Q: The target is L-rhamnose mutarotase from Pseudomonadota, with this sequence: MTRALFVLDLENDPELISAYEARHAPGAVWPQVIRAIHQLGYRDMEIWRAADRLVMLAEIAPAGLASLDSDLQPIVAQWEAEMSAYQRPILPDGPKWLPMTRIFALDEQPAP

The starting minibinder is: SEEEKVLEELLAELREYMEKPGALNLSDSSKAFLKAIGISVESVPVIMKEGPKGLAWIERAAREFIEREQQ

Modelled complex:
């Protein structure tokens, strides 16, 4: 089991939502951020939206996430700071990307 | 209690990960405990990117679980 789901809300403003999506379009994400995602150990990452809610599906290498090279740290911090203008975290005292709990899996059910 | 012993083990493993990033090494009992409180093992590296804030959140969730089990 190598995948995890997270939820994060956006400010409920159509212009900010549209801008957020544009910042994540192919080619729009800063190359240093893409390199950082790979360096951290993500094998795959998808972000999905419905209304003002995001779901991130992340696949992480079995070794887990690694630290970033020092030259990437300030650039990623700047990207994260810019993204915060769009985001509305669900918990004020918890992680920004809030992990989700799986409550149902069809293949764990007895066969009919 | 046994759950408190497992929590202490989990927190020690998470502090080590935070101090020396690399492969996350969790014991089988720590993994089972995370599953019991509703936190997937795969989410731990993302939570821990928040540093001390992520660690504190896991501890709060764990202690709330232990309290409910004792009532």
């Amino acid at each position: 089991m190598t995948r995890a789901l997270f939820v994060l809300d956006l400010e409920n403003d159509p212009e900010l939502i549209s801008a957020y999506e544009a910042r994540h379009a192919p080619g729009a994400v800063w190359p240093q951020v893409i390199r950082a995602i790979h360096q951290l150990g993500y094998r795959d990452m998808e972000i999905w939206r419905a209304a003002d809610r995001l779901v991130m599906l992340a696949e992480i290498a079995p070794a887990g996430l690694a630290s970033l090279d020092s030259d990437l740290q300030p650039i990623v911090a700047q990207w994260e700071a810019e993204m915060s203008a769009y985001q509305r975290p669900i918990l004020p005292d918890g992680p920004k990307w809030l992990p989700m709990t799986r409550i149902f899996a069809l293949d764990e059910q007895p066969a009919p | 209690s046994e759950e408190e012993k497992v929590l202490e083990e989990l927190l020690a493993e998470l502090r080590e990960y935070m101090e020396k990033p690399g492969a996350l090494n969790l014991s089988d009992s720590s993994k089972a405990f995370l599953k019991a409180i509703g936190i997937s093992v795969e989410s731990v590296p993302v939570i821990m990117k928040e540093g001390p804030k992520g660690l504190a959140w896991i501890e709060r969730a764990a202690r709330e679980f232990i309290e409910r089990e004792q009532q």

A: All structures and binding effects here are computed, and only experiments could confirm them.

Q: Does changing the binder with Glu42Arg and Glu50Met enhance binding to the target?

A: No, it is predicted to reduce binding greatly. Binder Glu42, in helix 3, lies against target Thr2 and Arg3, while Glu50, in the following loop, touches target Pro95. The variant has no reliable placement. An arginine near target Arg3 might be repelled, but either change could be responsible. The starting sequence remains the working design.

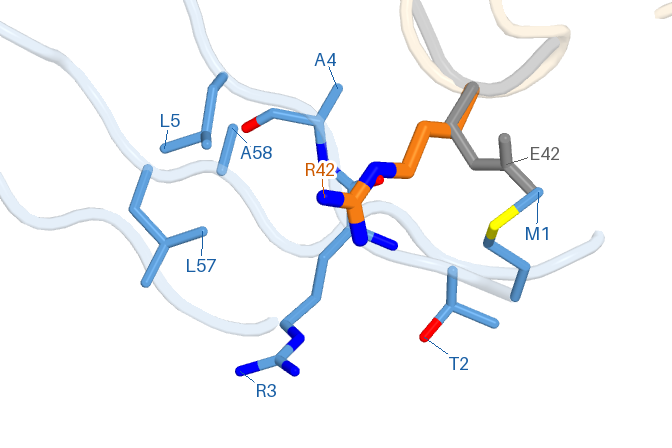
Glu42Arg is overlaid on the earlier pose, with the old side chain gray, the new one orange and target residues, including Thr2 and Arg3, blue. The close-ups each come from a single predicted structure, whose polar contacts are dashed; only those that persist from model to model count as bonds in the text.

Q: What do Tyr17Met, Ile47Met and Glu50Arg mean for target engagement?

A: Much weaker engagement is predicted, so none is kept. Binder Tyr17, in helix 1, hydrogen-bonds to the backbone of target Leu65, and binder Ile47 and Glu50 rest against target Pro99 and Pro95, respectively. With three long, flexible replacements, no convincing complex forms in the model, and their effects cannot be separated.

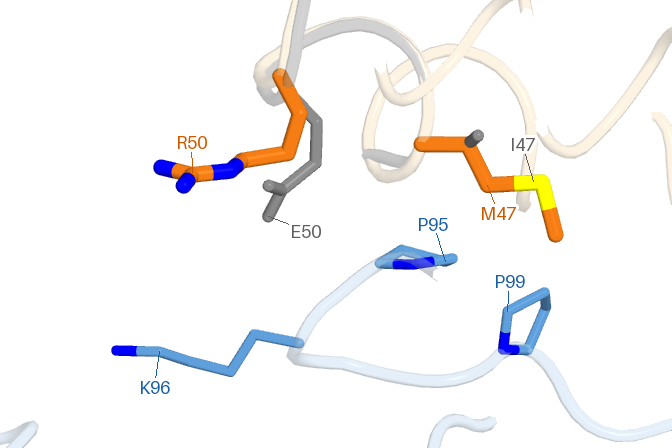
Glu50Arg and Ile47Met are overlaid on the earlier pose beside target Pro95, Lys96 and Pro99.

Q: Should Ser43Phe with Arg60His be considered a gain-of-binding variant?

A: No, it shows a large predicted loss and is dropped. Binder Ser43 sits against target Phe6, and binder Arg60, in helix 4, makes a salt bridge to target Asp93 and hydrogen-bonds to its backbone. The variant's position is uncertain. Phenylalanine may be too bulky here, and the shorter, mostly neutral histidine may give up the salt bridge.

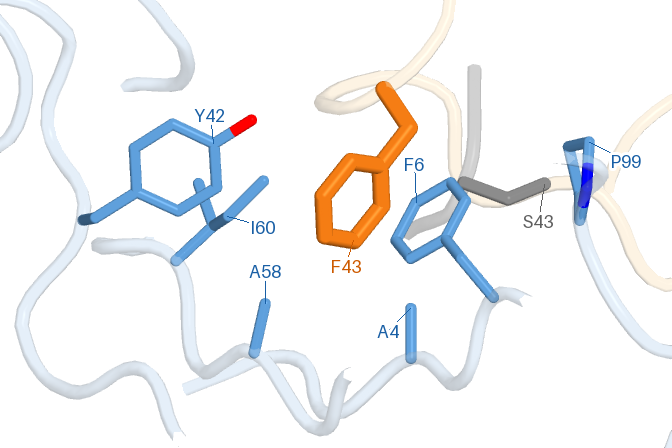
Ser43Phe is shown with target Ala4, Phe6, Tyr42 and Ile60.

Q: Is Ala23Gln with Trp57Ala an improvement over the working design?

A: No, it's a big step backward in the predictions. Binder loop residue Ala23 touches target Ala63, while binder Trp57, in helix 4, covers target Gly94, Pro95, Leu98 and Pro99. No dependable arrangement emerges afterward. Losing that broad aromatic surface is a plausible cause, though Ala23Gln may contribute.

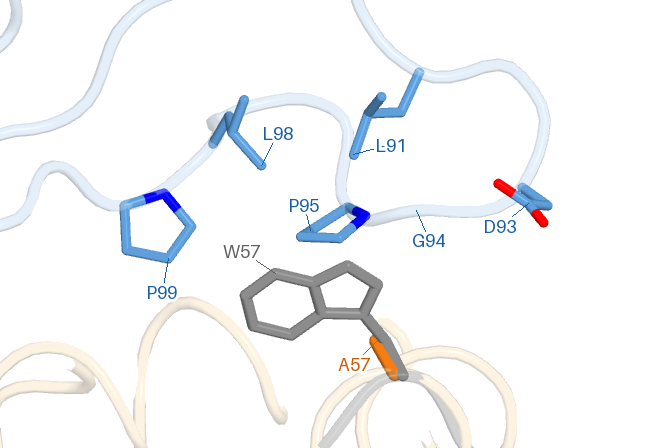
Trp57Ala is overlaid on the earlier pose near target Gly94, Pro95, Leu98 and Pro99.

Q: Do Val44Leu and Lys53Gln do anything to binding at all?

A: Yes, they strengthen predicted binding, and both enter the working design. Binder position 44, in helix 3, has no lasting target contact before or after. In helix 4, Gln53 keeps lysine's contact with target Gly94 and the hydrogen bond to its backbone, but leaves target Asp93.

Elsewhere, binder Tyr17 moves its hydrogen bond from the backbone of target Leu65 to that of Ala66 and settles against Ala66 and Ser67. Binder Ala23 and Leu24 release target Ala63. Either change could drive this adjustment.

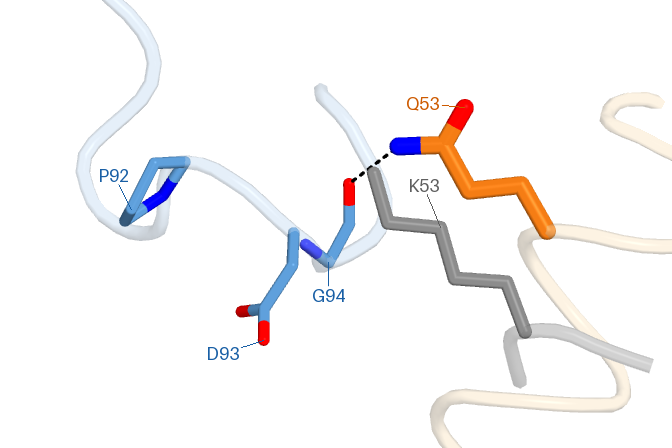
Lys53Gln is shown beside target Pro92, Asp93 and Gly94.

Q: Does Gly22Tyr with Trp57Tyr enhance binding?

A: No, computed binding falls sharply, and the variant cannot be placed reliably. Binder Gly22 uses its backbone to hydrogen-bond with target Ser67, and binder Trp57 lies along the target loop around Pro95. The binder's loop may need glycine's flexibility, or a smaller ring at 57 may cover too little. Neither change stays.

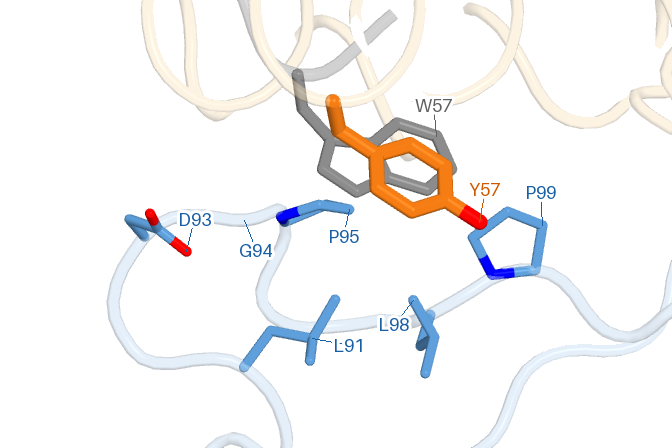
Trp57Tyr is shown with target Gly94, Pro95, Leu98 and Pro99.

Q: What is the likely consequence of Leu24Val and Glu42Arg for engagement?

A: Engagement is expected to be far weaker, so both are dropped. Binder Leu24 touches target Leu65, and their backbones share a hydrogen bond. Binder Glu42 currently meets target Thr2 and Ile60, with its backbone bonded to target Tyr42. The variant finds no clear seat. Glu42Arg is again suspect, though branched valine could also distort the binder's loop.

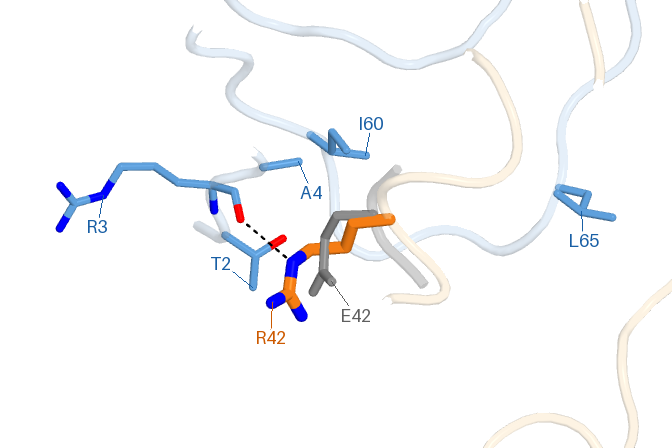
Glu42Arg is shown near target Thr2, Arg3, Ile60 and Leu65.

Q: Do Tyr17Ser, Glu50Trp and Arg60His make a gain-of-binding variant?

A: No, the predicted loss is large, with no trustworthy pose, and the working design stands. Binder Tyr17 lies against target Ala66 and Ser67, binder Glu50 against target Pro95 and Lys96, and binder Arg60 pairs with target Asp93. Removing a ring, adding bulk and giving up a positive charge could disturb all three patches.

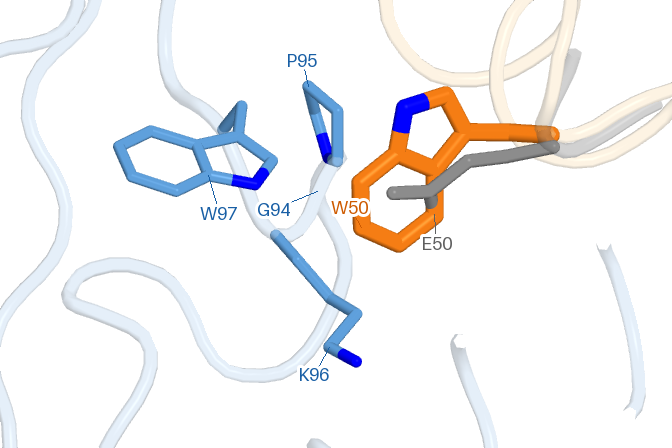
Glu50Trp is overlaid on the earlier pose beside target Pro95, Lys96 and Trp97.

Q: Is Glu42Arg with Glu50Asp an improvement over the working design?

A: No, it's a predicted step backward. Binder Arg42 keeps target Thr2 but loses Ile60 and the bond to Tyr42. Binder Asp50 still touches target Pro95 and bonds to the Lys96 backbone, but no longer nestles against Lys96.

The pose shifts. Binder Ile47 reaches target Pro95 and binder Gln53 bonds to target Pro92, while binder Tyr17 and Lys20 lose their hydrogen bonds to target Ala66 and Ser67. Those losses appear to outweigh the gains.

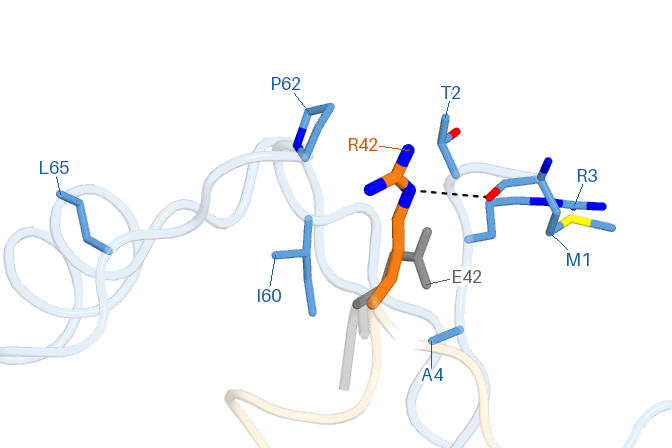
Glu42Arg is shown with target Thr2, Arg3, Ile60 and Pro62.

Q: Do Glu3Leu, Glu19Ser and Lys49Asn affect binding at all?

A: Yes, they strengthen it in the model, and all three carry forward. In binder helix 1, position 3 still has no steady target contact, while Ser19 now grazes target Ala66. In helix 3, Lys49 touches target Val76 and forms a salt bridge with Glu80; Asn49 instead meets target Leu40 and hydrogen-bonds to Tyr42. Binder Glu50 also gains a bond to the backbone of target Trp97. A compact amide may suit this spot, although the round doesn't isolate it.

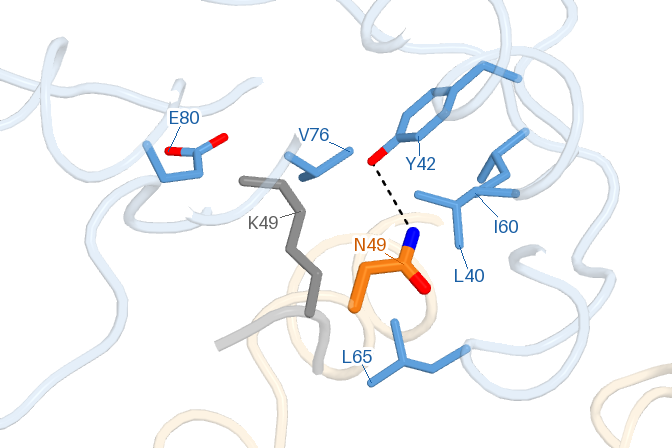
Lys49Asn is shown among target Leu40, Tyr42, Val76 and Glu80.

Q: Does Ser43Ala with Glu50Val enhance binding?

A: Yes, it enhances predicted binding, and both changes join the working design. Binder Ala43 keeps serine's contact with target Phe6. Binder Val50 touches target Glu80 and Lys96, giving up glutamate's contact with Pro95 and its hydrogen bonds to the Lys96 and Trp97 backbones.

Alanine may suit the aromatic neighbor better, and a compact, uncharged valine may sit more comfortably beside acidic Glu80. The earlier Glu50Met also removes the charge, but it is longer and comes paired with Glu42Arg.

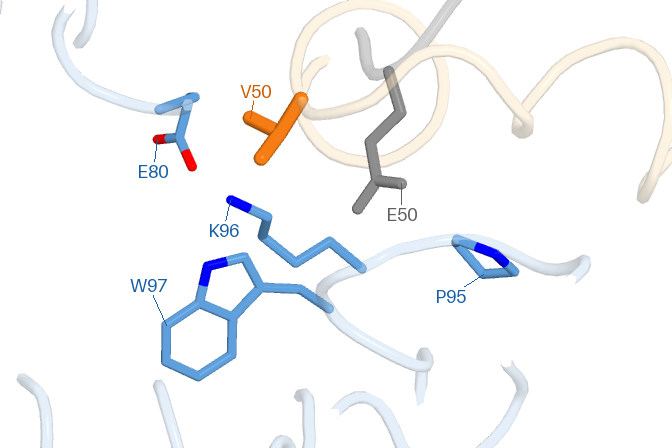
Glu50Val is shown with target Glu80, Pro95, Lys96 and Trp97.

Q: What should Ser40Ile, Glu42Tyr and Gln53Thr do to engagement?

A: They are predicted to weaken it severely and are discarded. Binder loop residue Ser40 only brushes target Ala4. Binder Glu42 contacts target Thr2, Arg3 and Ile60, and binder Gln53 contacts target Asp93 and Gly94. The variant has no settled position. Crowding near the target's first residues is possible, as is a poor fit for threonine in helix 4.

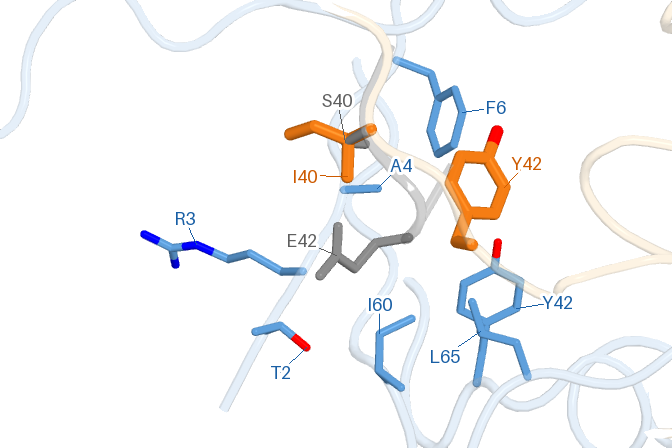
Glu42Tyr and Ser40Ile are overlaid on the earlier pose near target Thr2, Arg3, Ala4 and Ile60.

Q: Should Asn49Ala with Gln53Tyr count as a gain of binding?

A: No, modelled binding drops steeply, and neither is kept. Binder Asn49 now rests against target Leu40 and Leu68, and binder Gln53 against target Asp93 and Gly94. Alanine may leave a gap and tyrosine may crowd the target loop, but the variant's placement is too uncertain to tell.

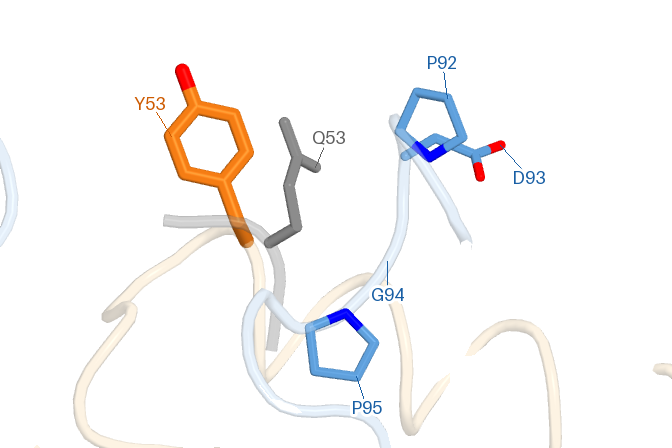
Gln53Tyr is overlaid on the earlier pose beside target Pro92, Asp93, Gly94 and Pro95.

Q: Do Tyr17Phe, Val46Phe and Trp57Ile improve on the working design?

A: No, they are a major predicted step backward, and the binder sits differently. Binder Val46 nestles among target Phe6, Tyr42, Met56 and Trp97, whereas Phe46 meets target Val33, Ala36, Leu40 and Val76. Binder Phe17 lacks the hydroxyl that bonds to target Ala66 and has no steady contact. Binder Ile57 leaves the target's Pro95 loop for Leu40 and Ala66. Phenylalanine may overfill valine's pocket just as two other anchors weaken.

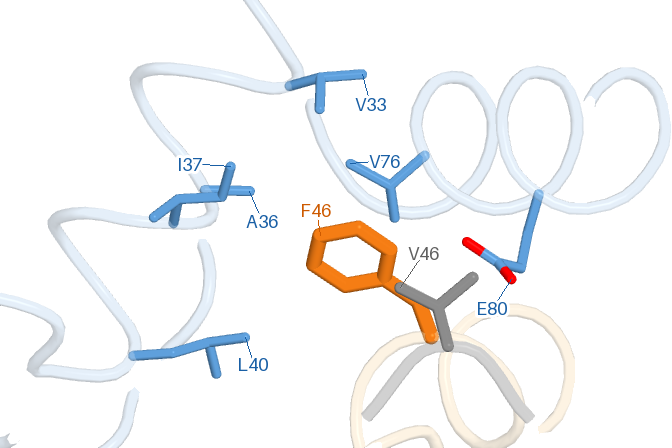
Val46Phe is shown with the old binder overlaid on the new pose, near target Val33, Ala36, Leu40 and Val76.

Q: Do Pro45Gly and Gln53Phe make any difference to binding?

A: Yes, they greatly weaken predicted binding and are left behind. Binder Pro45, in helix 3, fits against target Leu40, Tyr42 and Leu65. Glycine removes that ring and may loosen the helix, while phenylalanine at 53 offers no polar group to target Asp93 and Gly94. No well-defined complex remains to distinguish these explanations.

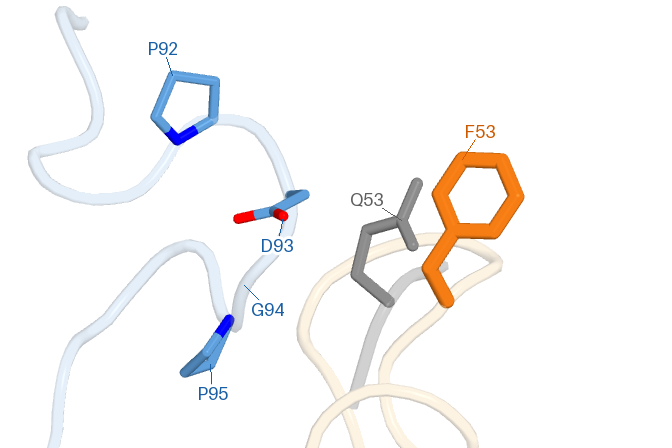
Gln53Phe is overlaid on the earlier pose near target Asp93 and Gly94.

Q: What consequence is expected from Pro45Trp, Asn49Leu and Gln53Asn?

A: Much weaker engagement is expected, with no reliable pose, so the working design stays. Binder Pro45 and Asn49 both touch target Leu40, and tryptophan and leucine together may crowd that surface. Asparagine at binder 53 keeps the amide but may fall short of target Asp93 and Gly94.

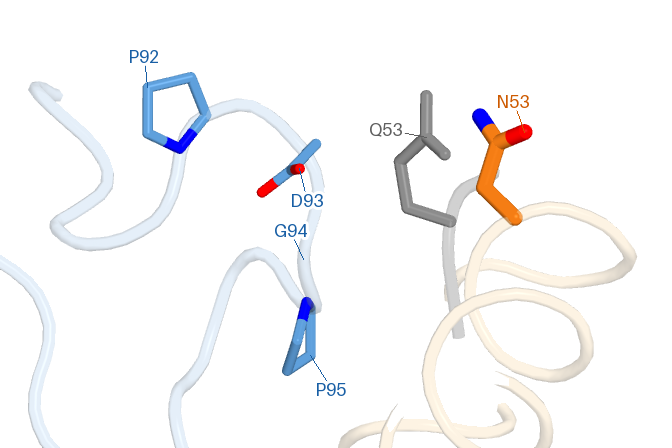
Gln53Asn is overlaid on the earlier pose alongside target Pro92 through Pro95.

Q: Should Glu16Asp, Ala36Lys and Ala61Leu be considered a gain-of-binding combination?

A: Yes, it gains predicted binding, and all three are adopted. These positions lie in binder helices 1, 2 and 4, and none contacts the target steadily before or after. Binder Trp57 picks up target Leu98, while binder Glu42 loses target Thr2. The contacts don't really explain the gain.

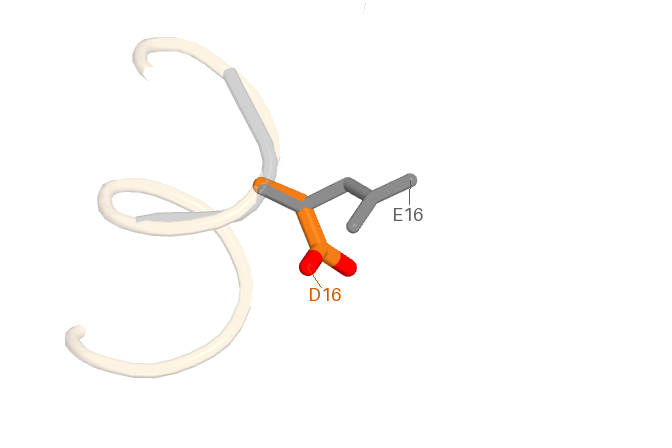
Glu16Asp is shown with no target residue close enough to draw.

Q: Are Pro45Ile, Val46Ile and Gln53Lys an improvement over the working design?

A: No, they are computed to be a large step backward. Binder Ile45 and Ile46 keep their predecessors' target neighbors, and the Ile46 backbone adds a hydrogen bond to target Tyr42. Binder Lys53 keeps target Asp93, loses Gly94 and bonds to the Pro92 backbone.

Elsewhere, binder Glu42 trades target Arg3 for Thr2, binder Ile47 gains target Pro95, and binder Leu24 no longer rests against target Leu65. With so much preserved, the contacts don't account for the size of the loss.

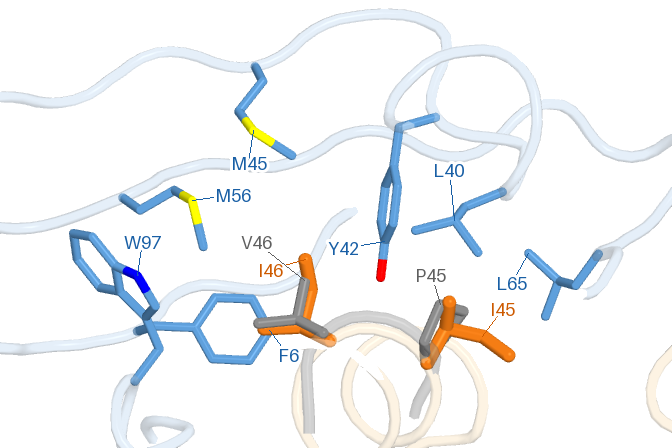
Val46Ile and Pro45Ile are shown among target Phe6, Leu40, Tyr42, Met56, Leu65 and Trp97.

Q: Do Glu42Asp and Arg60Lys do anything to binding?

A: Yes, they weaken it in the predictions, and neither is kept. Binder Asp42 retains target Ile60 and its own backbone's bond to target Tyr42, but loses target Arg3. Binder Lys60 preserves the salt bridge with target Asp93. Both charges are unchanged, which suggests that length or shape matters at one or both positions.

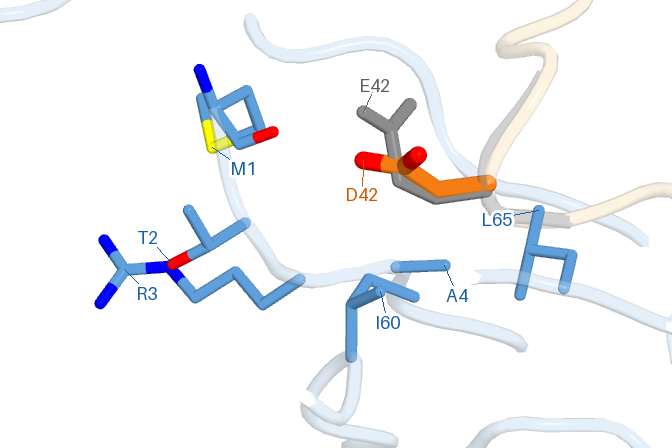
Glu42Asp is shown near target Thr2, Arg3 and Ile60.

Q: Which design comes out best overall?

A: The design carrying Glu3Leu, Glu16Asp, Glu19Ser, Ala36Lys, Ser43Ala, Val44Leu, Lys49Asn, Glu50Val, Lys53Gln and Ala61Leu is predicted to bind far better than the start, with a confidently modelled interface.

Its sequence is: SELEKVLEELLAELRDYMSKPGALNLSDSSKAFLKKIGISVEALPVIMNVGPQGLAWIERLAREFIEREQQ

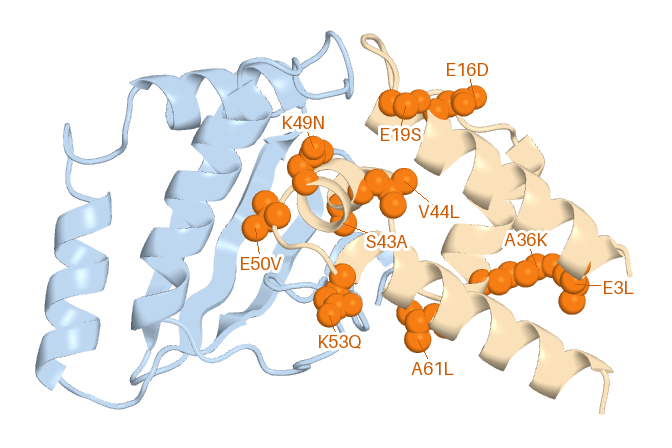
The whole final complex shows the target in pale blue and the binder in pale orange, with side chains that differ from the start as orange spheres.

Q: What does this target want from a binder?

A: The predictions favor compact side chains along binder helix 3: Ala43 against target Phe6, Pro45 against target Leu40, Tyr42 and Leu65, and Val46 among target Phe6, Tyr42, Met56 and Trp97. Binder Ile47 adds nonpolar contact with target Pro99. They also favor glutamate at binder 42 beside target Arg3, a small amide at 49 and a small nonpolar residue at 50.

Two target loops complete the interface. Target Leu65 to Ser67 takes hydrogen bonds from binder Tyr17 and the backbone of binder Lys20, Gly22 and Leu24. Target Asp93 to Pro99 meets binder helix 4, where the favored set is glutamine at 53, a broad tryptophan ring at 57 and arginine at 60 for the salt bridge.

The predictions argue against aromatic bulk at binder 43, 45, 46, 50 or 53, against shrinking Tyr17 or Trp57, and against replacing Glu42, Pro45 or Arg60. Because every round combines changes, these preferences for single positions remain inferences.